Nanobody substitutions against Rhizobiaceae MutT

Target, DNA mismatch repair protein MutT from Rhizobiaceae (possibly one domain of it): MSSISPALITNGIAENTIFRLDRLDLTVSPDPHPLLLSHAAEISDNWAAEVAANPSLYDGQMVLHSRITLSAGAVHAVGHVVPFSTLLYWRKAKPAGGAAHLFSIPVLLSADNAVIAIKMGAHTANPGKVYCAAGSLDPEDVIDGRCDADLNMAREVLEETGLSLADAVSVGDFHALHADDYVTLFRVYRFAEDAETLVGRIGAHAADEADPEIAGVVAIRDADPARHGYAHFMPPMLAWLFEGGQTS

Starting nanobody: EVQLVESGGGLVQPGRSLTLSCAASGFTVSRYLVGWYRQAPGKQRELVAAIRRGRTDYADSVKGRFTISRDNAKNSIYLQMNSLRPEDTALYYCAKGPRDGIGGGWEPTFDYWGQGTQVTVSS

Structure prediction before any mutation:
Amino acid sequence: MSSISPALITNGIAENTIFRLDRLDLTVSPDPHPLLLSHAAEISDNWAAEVAANPSLYDGQMVLHSRITLSAGAVHAVGHVVPFSTLLYWRKAKPAGGAAHLFSIPVLLSADNAVIAIKMGAHTANPGKVYCAAGSLDPEDVIDGRCDADLNMAREVLEETGLSLADAVSVGDFHALHADDYVTLFRVYRFAEDAETLVGRIGAHAADEADPEIAGVVAIRDADPARHGYAHFMPPMLAWLFEGGQTS
Amino acid sequence: EVQLVESGGGLVQPGRSLTLSCAASGFTVSRYLVGWYRQAPGKQRELVAAIRRGRTDYADSVKGRFTISRDNAKNSIYLQMNSLRPEDTALYYCAKGPRDGIGGGWEPTFDYWGQGTQVTVSS
Repeated sequence: MSSISPALITNGIAENTIFRLDRLDLTVSPDPHPLLLSHAAEISDNWAAEVAANPSLYDGQMVLHSRITLSAGAVHAVGHVVPFSTLLYWRKAKPAGGAAHLFSIPVLLSADNAVIAIKMGAHTANPGKVYCAAGSLDPEDVIDGRCDADLNMAREVLEETGLSLADAVSVGDFHALHADDYVTLFRVYRFAEDAETLVGRIGAHAADEADPEIAGVVAIRDADPARHGYAHFMPPMLAWLFEGGQTS
Repeated sequence: EVQLVESGGGLVQPGRSLTLSCAASGFTVSRYLVGWYRQAPGKQRELVAAIRRGRTDYADSVKGRFTISRDNAKNSIYLQMNSLRPEDTALYYCAKGPRDGIGGGWEPTFDYWGQGTQVTVSS
């Protein structure tokens, strides 16, 4: 029997089940990701085939995790800076021991209880998809072997929306959910403005930045998973938010 | 409309230097993945250098010789090419990729290119 431990340790927490965090420990090791050591040839061969089929692919640097441990009230993660080809191989081959991938999502909530989200433009990889303003963890988010999820979210919101998370009138606790070896962290930032005002501010920011990838700004007021073309983590988060009484 | 206009190509001797420029319009270069591709005759287009949020990446064949940079005030992207070799001969394209990806399924790809500027290194 293989003794290889999985990258994501859930401790019995079910998929798409949201839990509150007391502790969040996001570290990034300078060591190579174990997949780069054990599957270097396979990653290289897969990348060569992928680029041959699509020369536009960019093998940029990103953070991929070798271990994420979920427990009651806590998330601990060990990430590594890897080329994107590592993630691409992992998603396709699902090798034993594998990997896990973590993101942090700022949920922007208006005074009148709408989630303010961005709709992707037609020219993007995810045309028409609706998501909270967010980005992935990148090498520039790693400072002294650690990631600060709050700083990452604040930078992404400012860049994408022009809003400052420091202006939120309240900030909720971190929560987490997992599915398919992906872990989504999120927290709610309530703003003093109503949805119409926030949508207008973000639209003006996008126009000033000449941002061709944003098709619009959406105010979300219910948990209906079919309301928009959502990113996979959005439906369970919206159900938690609107149907679980989290807007008060 | 996204537009990318390269300039600065030419004929140079091996060991010399050349600076390529790319004027961008229709998007803000500081907010996007941007880079330089090259394509030699009969070969597939290859990424030479990329920059995003101040992090730079280079093809192994050009590391230490080429430098990508940008001027956000002029909305322009540059490639400084030093110690040029005959194998650097190619049509060089400025390229734009995506802003940020949503985790889980996001694929970073370049989606716009200019018409290119020819660099010829003759010995």

The site includes a loop around target Y58, an acidic stretch with target D138, E140 and E159, and a surface around target F84 and R91 that meets the nanobody's CDR3. Numbering is sequential along each chain, and residues belong to the nanobody unless marked as the target's. All structures and outcomes here come from computational prediction, with nothing measured. Each mutant is compared with its parent, the best design so far.

R55->L with D57->I ranks lower than the starting design. In CDR2, L55 keeps contact with target P139 but loses target Q61. I57 still rests against target Y58 but cannot hydrogen bond to it, and framework L47 loses touch with that ring. Either substitution could be responsible.

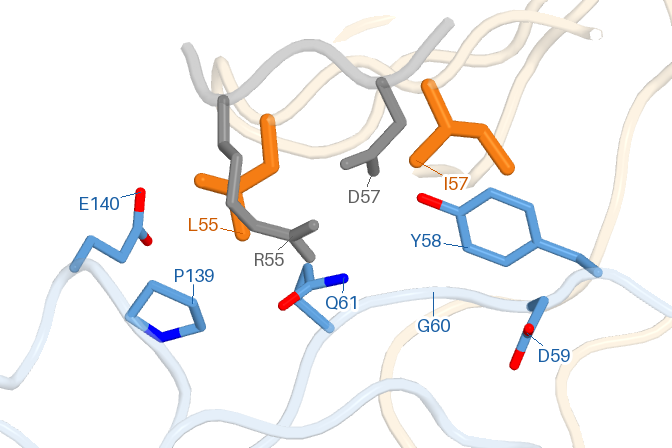
R55->L and D57->I near target Y58, Q61 and P139, with old side chains gray, new ones orange and target residues blue. The close-ups each come from a single predicted structure, whose polar contacts are dashed; the discussion ignores those that don't recur across predictions.

P98->A with F110->I, both in CDR3, is predicted to be tolerated, and the parent stays. Position 98 only grazes target E213 either way. I110 gives up packing against target Y58 for target S56, and the pose shifts. Its backbone hydrogen bond to target S56 survives, so the aromatic ring appears dispensable.

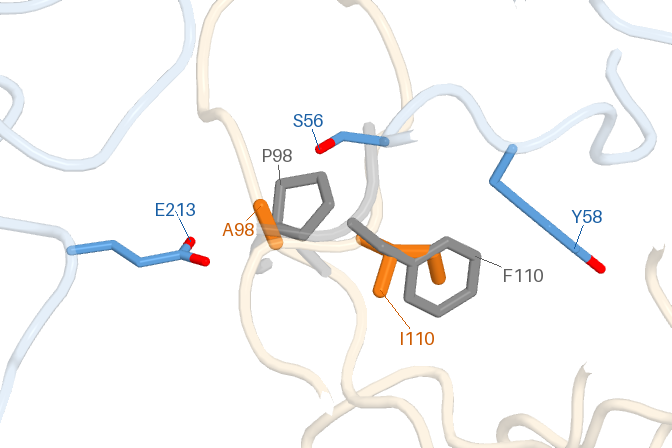
F110->I and P98->A with target S56, Y58 and E213.

L33->E with G97->T is a far poorer predicted binder. The model cannot place this mutant reliably, leaving no new contacts to read. In the parent, L33 of CDR1 lies against target Y58, and G97 of CDR3 hardly reaches target E213. Burying a charge beside the ring may be costly, as may crowding the glycine position.

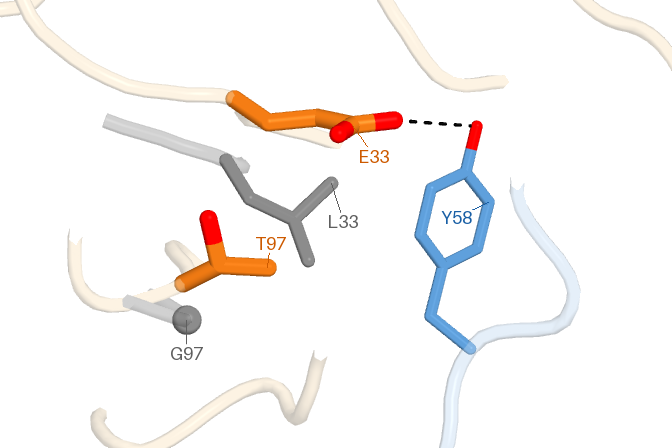
L33->E and G97->T with target Y58.

R53->S with I102->P scores below the parent. In CDR2, serine loses the salt bridges R53 makes to target D138 and E159. In CDR3, I102 only brushes target Y131, whereas proline settles among target F103, I105, Y131, A134 and F233. The lost charge pairing plausibly outweighs this new packing.

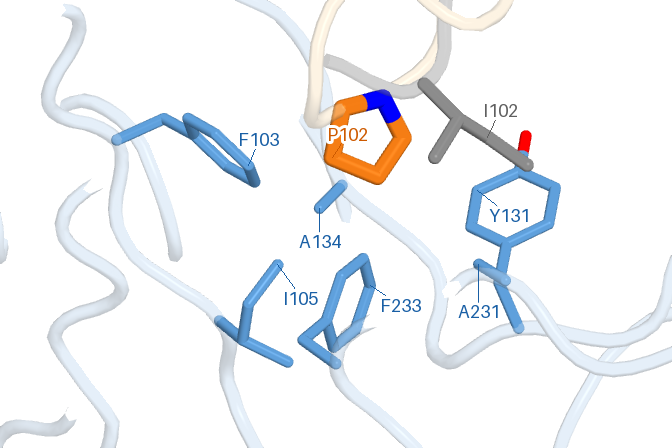
I102->P among target F103, I105, Y131, A134 and F233.

R55->S alone is predicted to be harmless, but is not kept. Packing against target Q61 and P139 disappears, along with the hydrogen bond from D57 to target Y58. Losing these contacts therefore seems insufficient to explain the first mutant's decline.

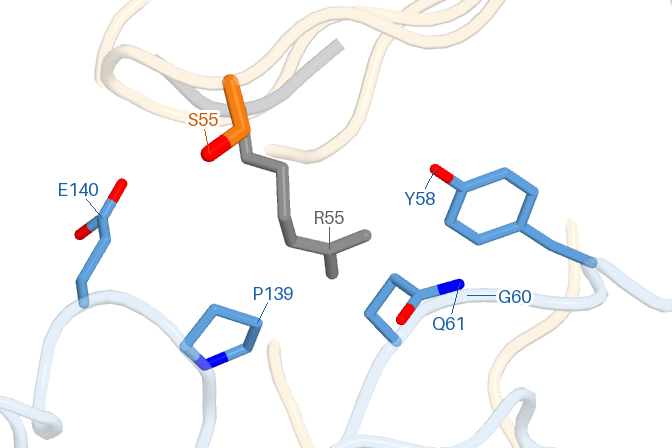
R55->S near target Y58, Q61, P139 and E140.

The combination of R52->K, G104->P and W106->Y is a better predicted binder and becomes the parent. K52 preserves the CDR2 salt bridge to target D138. In CDR3, G104 has no steady contact and W106 only faint ones, while P104 meets target Y182 and H232, and both new residues hydrogen bond through their backbones to target R91. I102 gains packing too. The loop seems better seated, though no single substitution can take the credit.

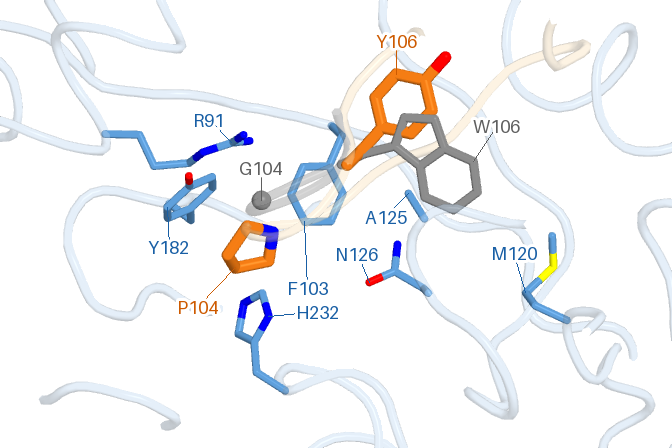
W106->Y and G104->P near target R91, N126, Y182 and H232.

G101->L with F110->Y is predicted to be severely damaging. L101 reaches target E160 but loses the glycine's backbone hydrogen bond to target S136. Y110 retains the contacts with target S56 and Y58, although framework contacts with target P55 vanish. A bulky residue at 101 may displace CDR3, and the added hydroxyl at 110 may also contribute.

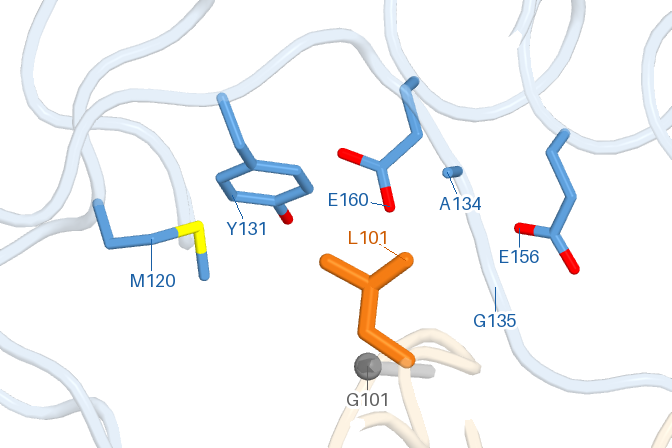
G101->L near target A134, G135, E156 and E160.

G105->L alone scores above the parent and is carried forward. The glycine makes only glancing contact, whereas leucine packs against target N126. Nearby, G103 gains a backbone hydrogen bond to target R91 and P104 reaches target F103. The side chain probably fills unused space and helps settle its CDR3 neighbors.

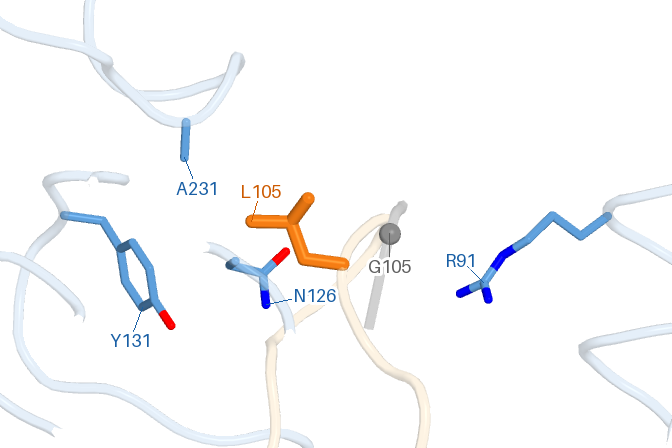
G105->L with target R91, N126, Y131 and A231.

With G54->N and Y112->W, the design ranks lower. N54 in CDR2 adds only a faint touch on target E140, and W112 in CDR3 turns a marginal contact with target H123 into packing. However, R53 loses a salt bridge to target E156 and I102 leaves target F103 and A134. These indirect losses may outweigh the gains.

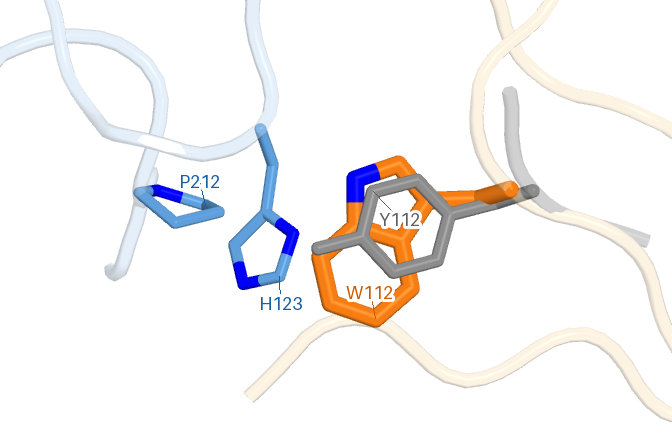
Y112->W beside target H123 and P212.

R53->S with Y106->W is predicted to be harmful. R53 now pairs with target D138, E140, E156 and E159, and serine manages only a hydrogen bond to target E140. W106 turns to target M120 and Y131, abandoning the tyrosine's contacts with target M62, F84, R91 and S136. Both mutants carrying S53 fall behind, which suggests that the acidic patch favors a long positive side chain, although neither isolates it.

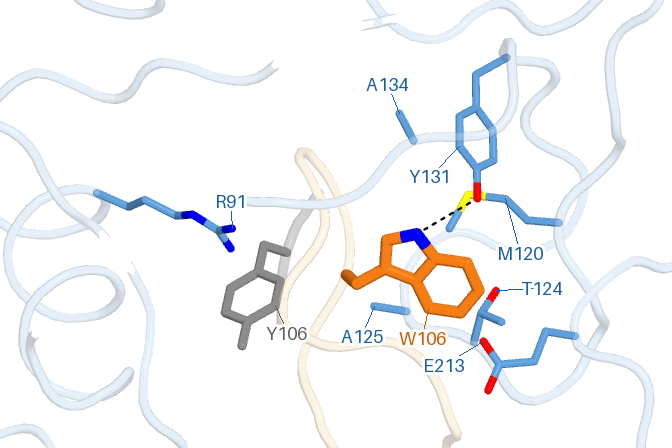
Y106->W near target R91, M120 and Y131.

P98->N with I102->P is predicted to be advantageous and gives the new parent. N98, like the proline before it, scarcely contacts the target. P102 keeps the isoleucine's largely hydrophobic surroundings and adds target I105. Elsewhere, G26 gains a backbone hydrogen bond to target A210 and R55 a salt bridge to target D138. Proline may fit the pocket while stiffening the loop, or removing P98 may free the backbone. The result also points to R53->S as the likelier liability in its earlier pairing with I102->P.

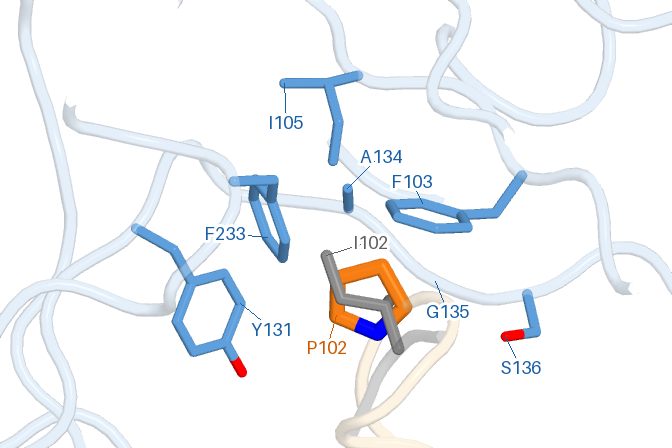
I102->P with target F103, I105, Y131, A134, G135 and F233.

Together, P102->I, P104->G and E107->P make a poorer predicted binder. I102 keeps target Y131 and F233 but loses much of the pocket, and G104 retains only light contacts. P107 stays against target L57 and F84 while losing target A125. Rearranging the prolines probably reshapes CDR3, but their separate effects are unresolved here.

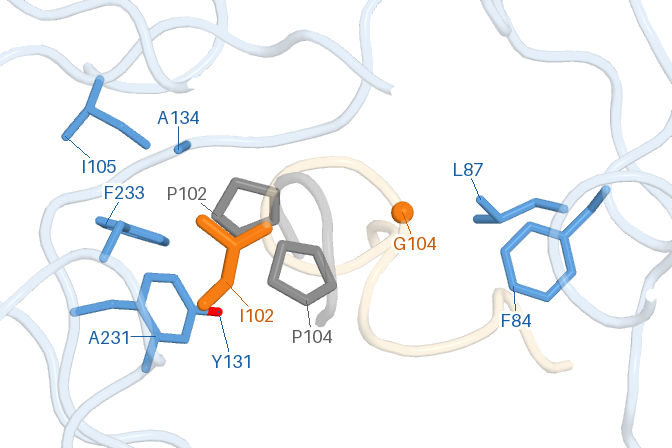
P102->I and P104->G near target F84, I105, Y131 and F233.

The mutant with L105->I, E107->S and T109->Q scores about level with the parent, which is retained. I105 still holds target N126 and Y131. S107 loses most of the glutamate's packing, while Q109 keeps the threonine's contacts and adds a hydrogen bond to target N54. These CDR3 changes may offset each other, or each may matter little.

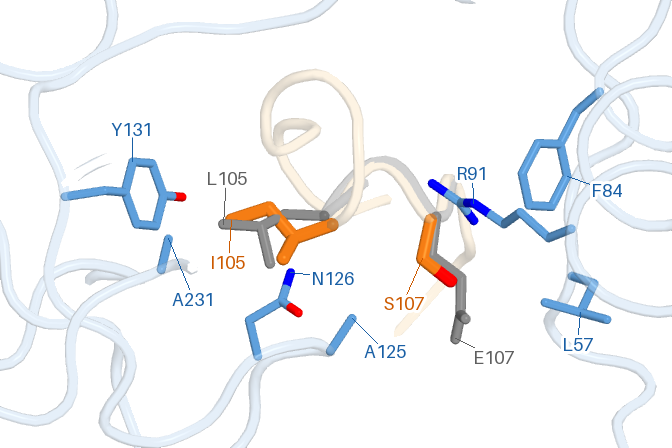
L105->I and E107->S near target L57, F84, A125, N126 and Y131.

F110->H alone ranks lower. Histidine keeps both the backbone hydrogen bonding to target S56 and the packing against target Y58, so the local contacts do not explain the drop. Since isoleucine is tolerated in an earlier pair and tyrosine appears in a damaging one, the position may prefer a nonpolar side chain.

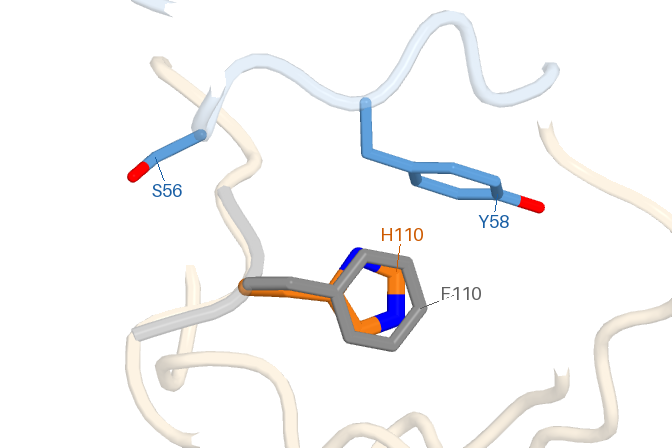
F110->H beside target S56 and Y58.

T109->F leaves the ranking essentially unchanged and is not adopted. Phenylalanine lies against target S56 and L57, as threonine does, and also reaches target A125. There seems to be room for a larger residue, with no evident reward for filling it.

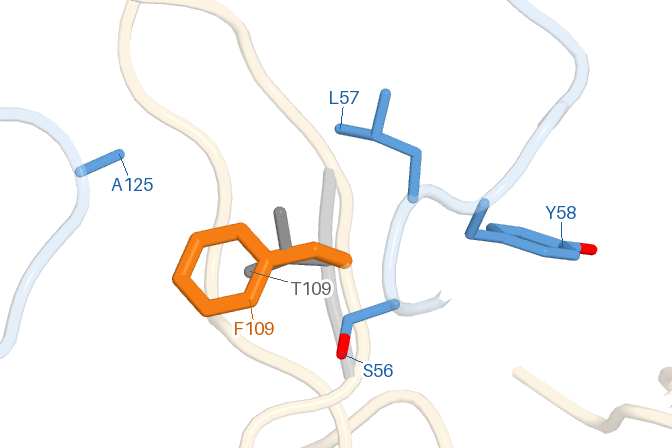
T109->F with target S56, L57, Y58 and A125.

P104->G alone is predicted to be tolerated, and the parent stands. Glycine gives up the backbone hydrogen bond to target R91 and the packing against target F103, Y182, H232 and F233, so the contacts overstate this proline's importance. The earlier decline with P102->I and E107->P more likely involves one or both of those substitutions.

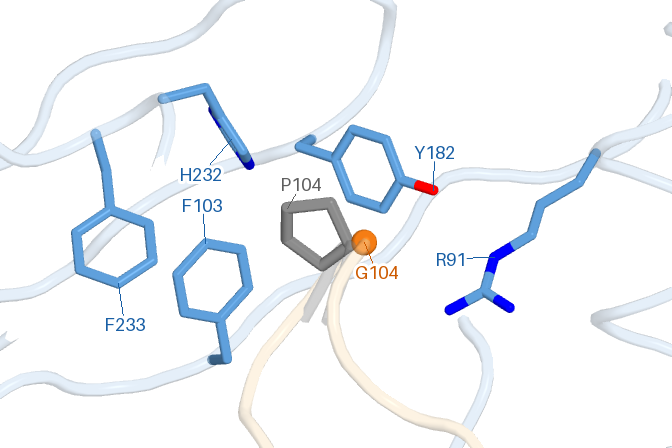
P104->G near target R91, F103, Y182, H232 and F233.

The best design carries R52->K, P98->N, I102->P, G104->P, G105->L and W106->Y. It is a far better predicted binder than the start, and its interface is modelled with confidence.

Final nanobody: EVQLVESGGGLVQPGRSLTLSCAASGFTVSRYLVGWYRQAPGKQRELVAAIKRGRTDYADSVKGRFTISRDNAKNSIYLQMNSLRPEDTALYYCAKGNRDGPGPLYEPTFDYWGQGTQVTVSS

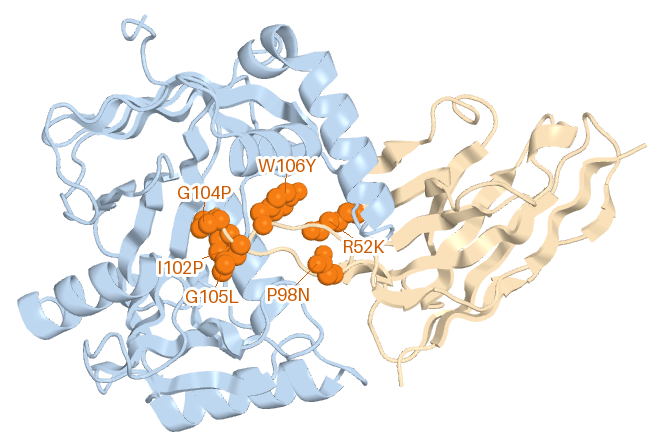
The whole final complex, with the target pale blue, the nanobody pale orange and side chains that differ from the start as orange spheres.

Against this target, the predictions favor a CDR3 that combines nonpolar packing with backbone hydrogen bonds to target S56, Y58, R91, N126 and S136. The clearest evidence supports a branched aliphatic residue at 105 and a nonpolar one at 110. Combined substitutions support proline at 102 in the pocket around target Y131 and F233, tyrosine at 106 against target F84, and arginine at 53 facing the acidic patch. Positions 55, 104 and 109 appear more permissive.

The predictions disfavor histidine at 110 and, less directly, serine at 53. The steepest declines come with L33->E plus G97->T and with G101->L plus F110->Y, so the cautious choice is to keep L33 and F110 against target Y58 and leave the glycines at 97 and 101 in place.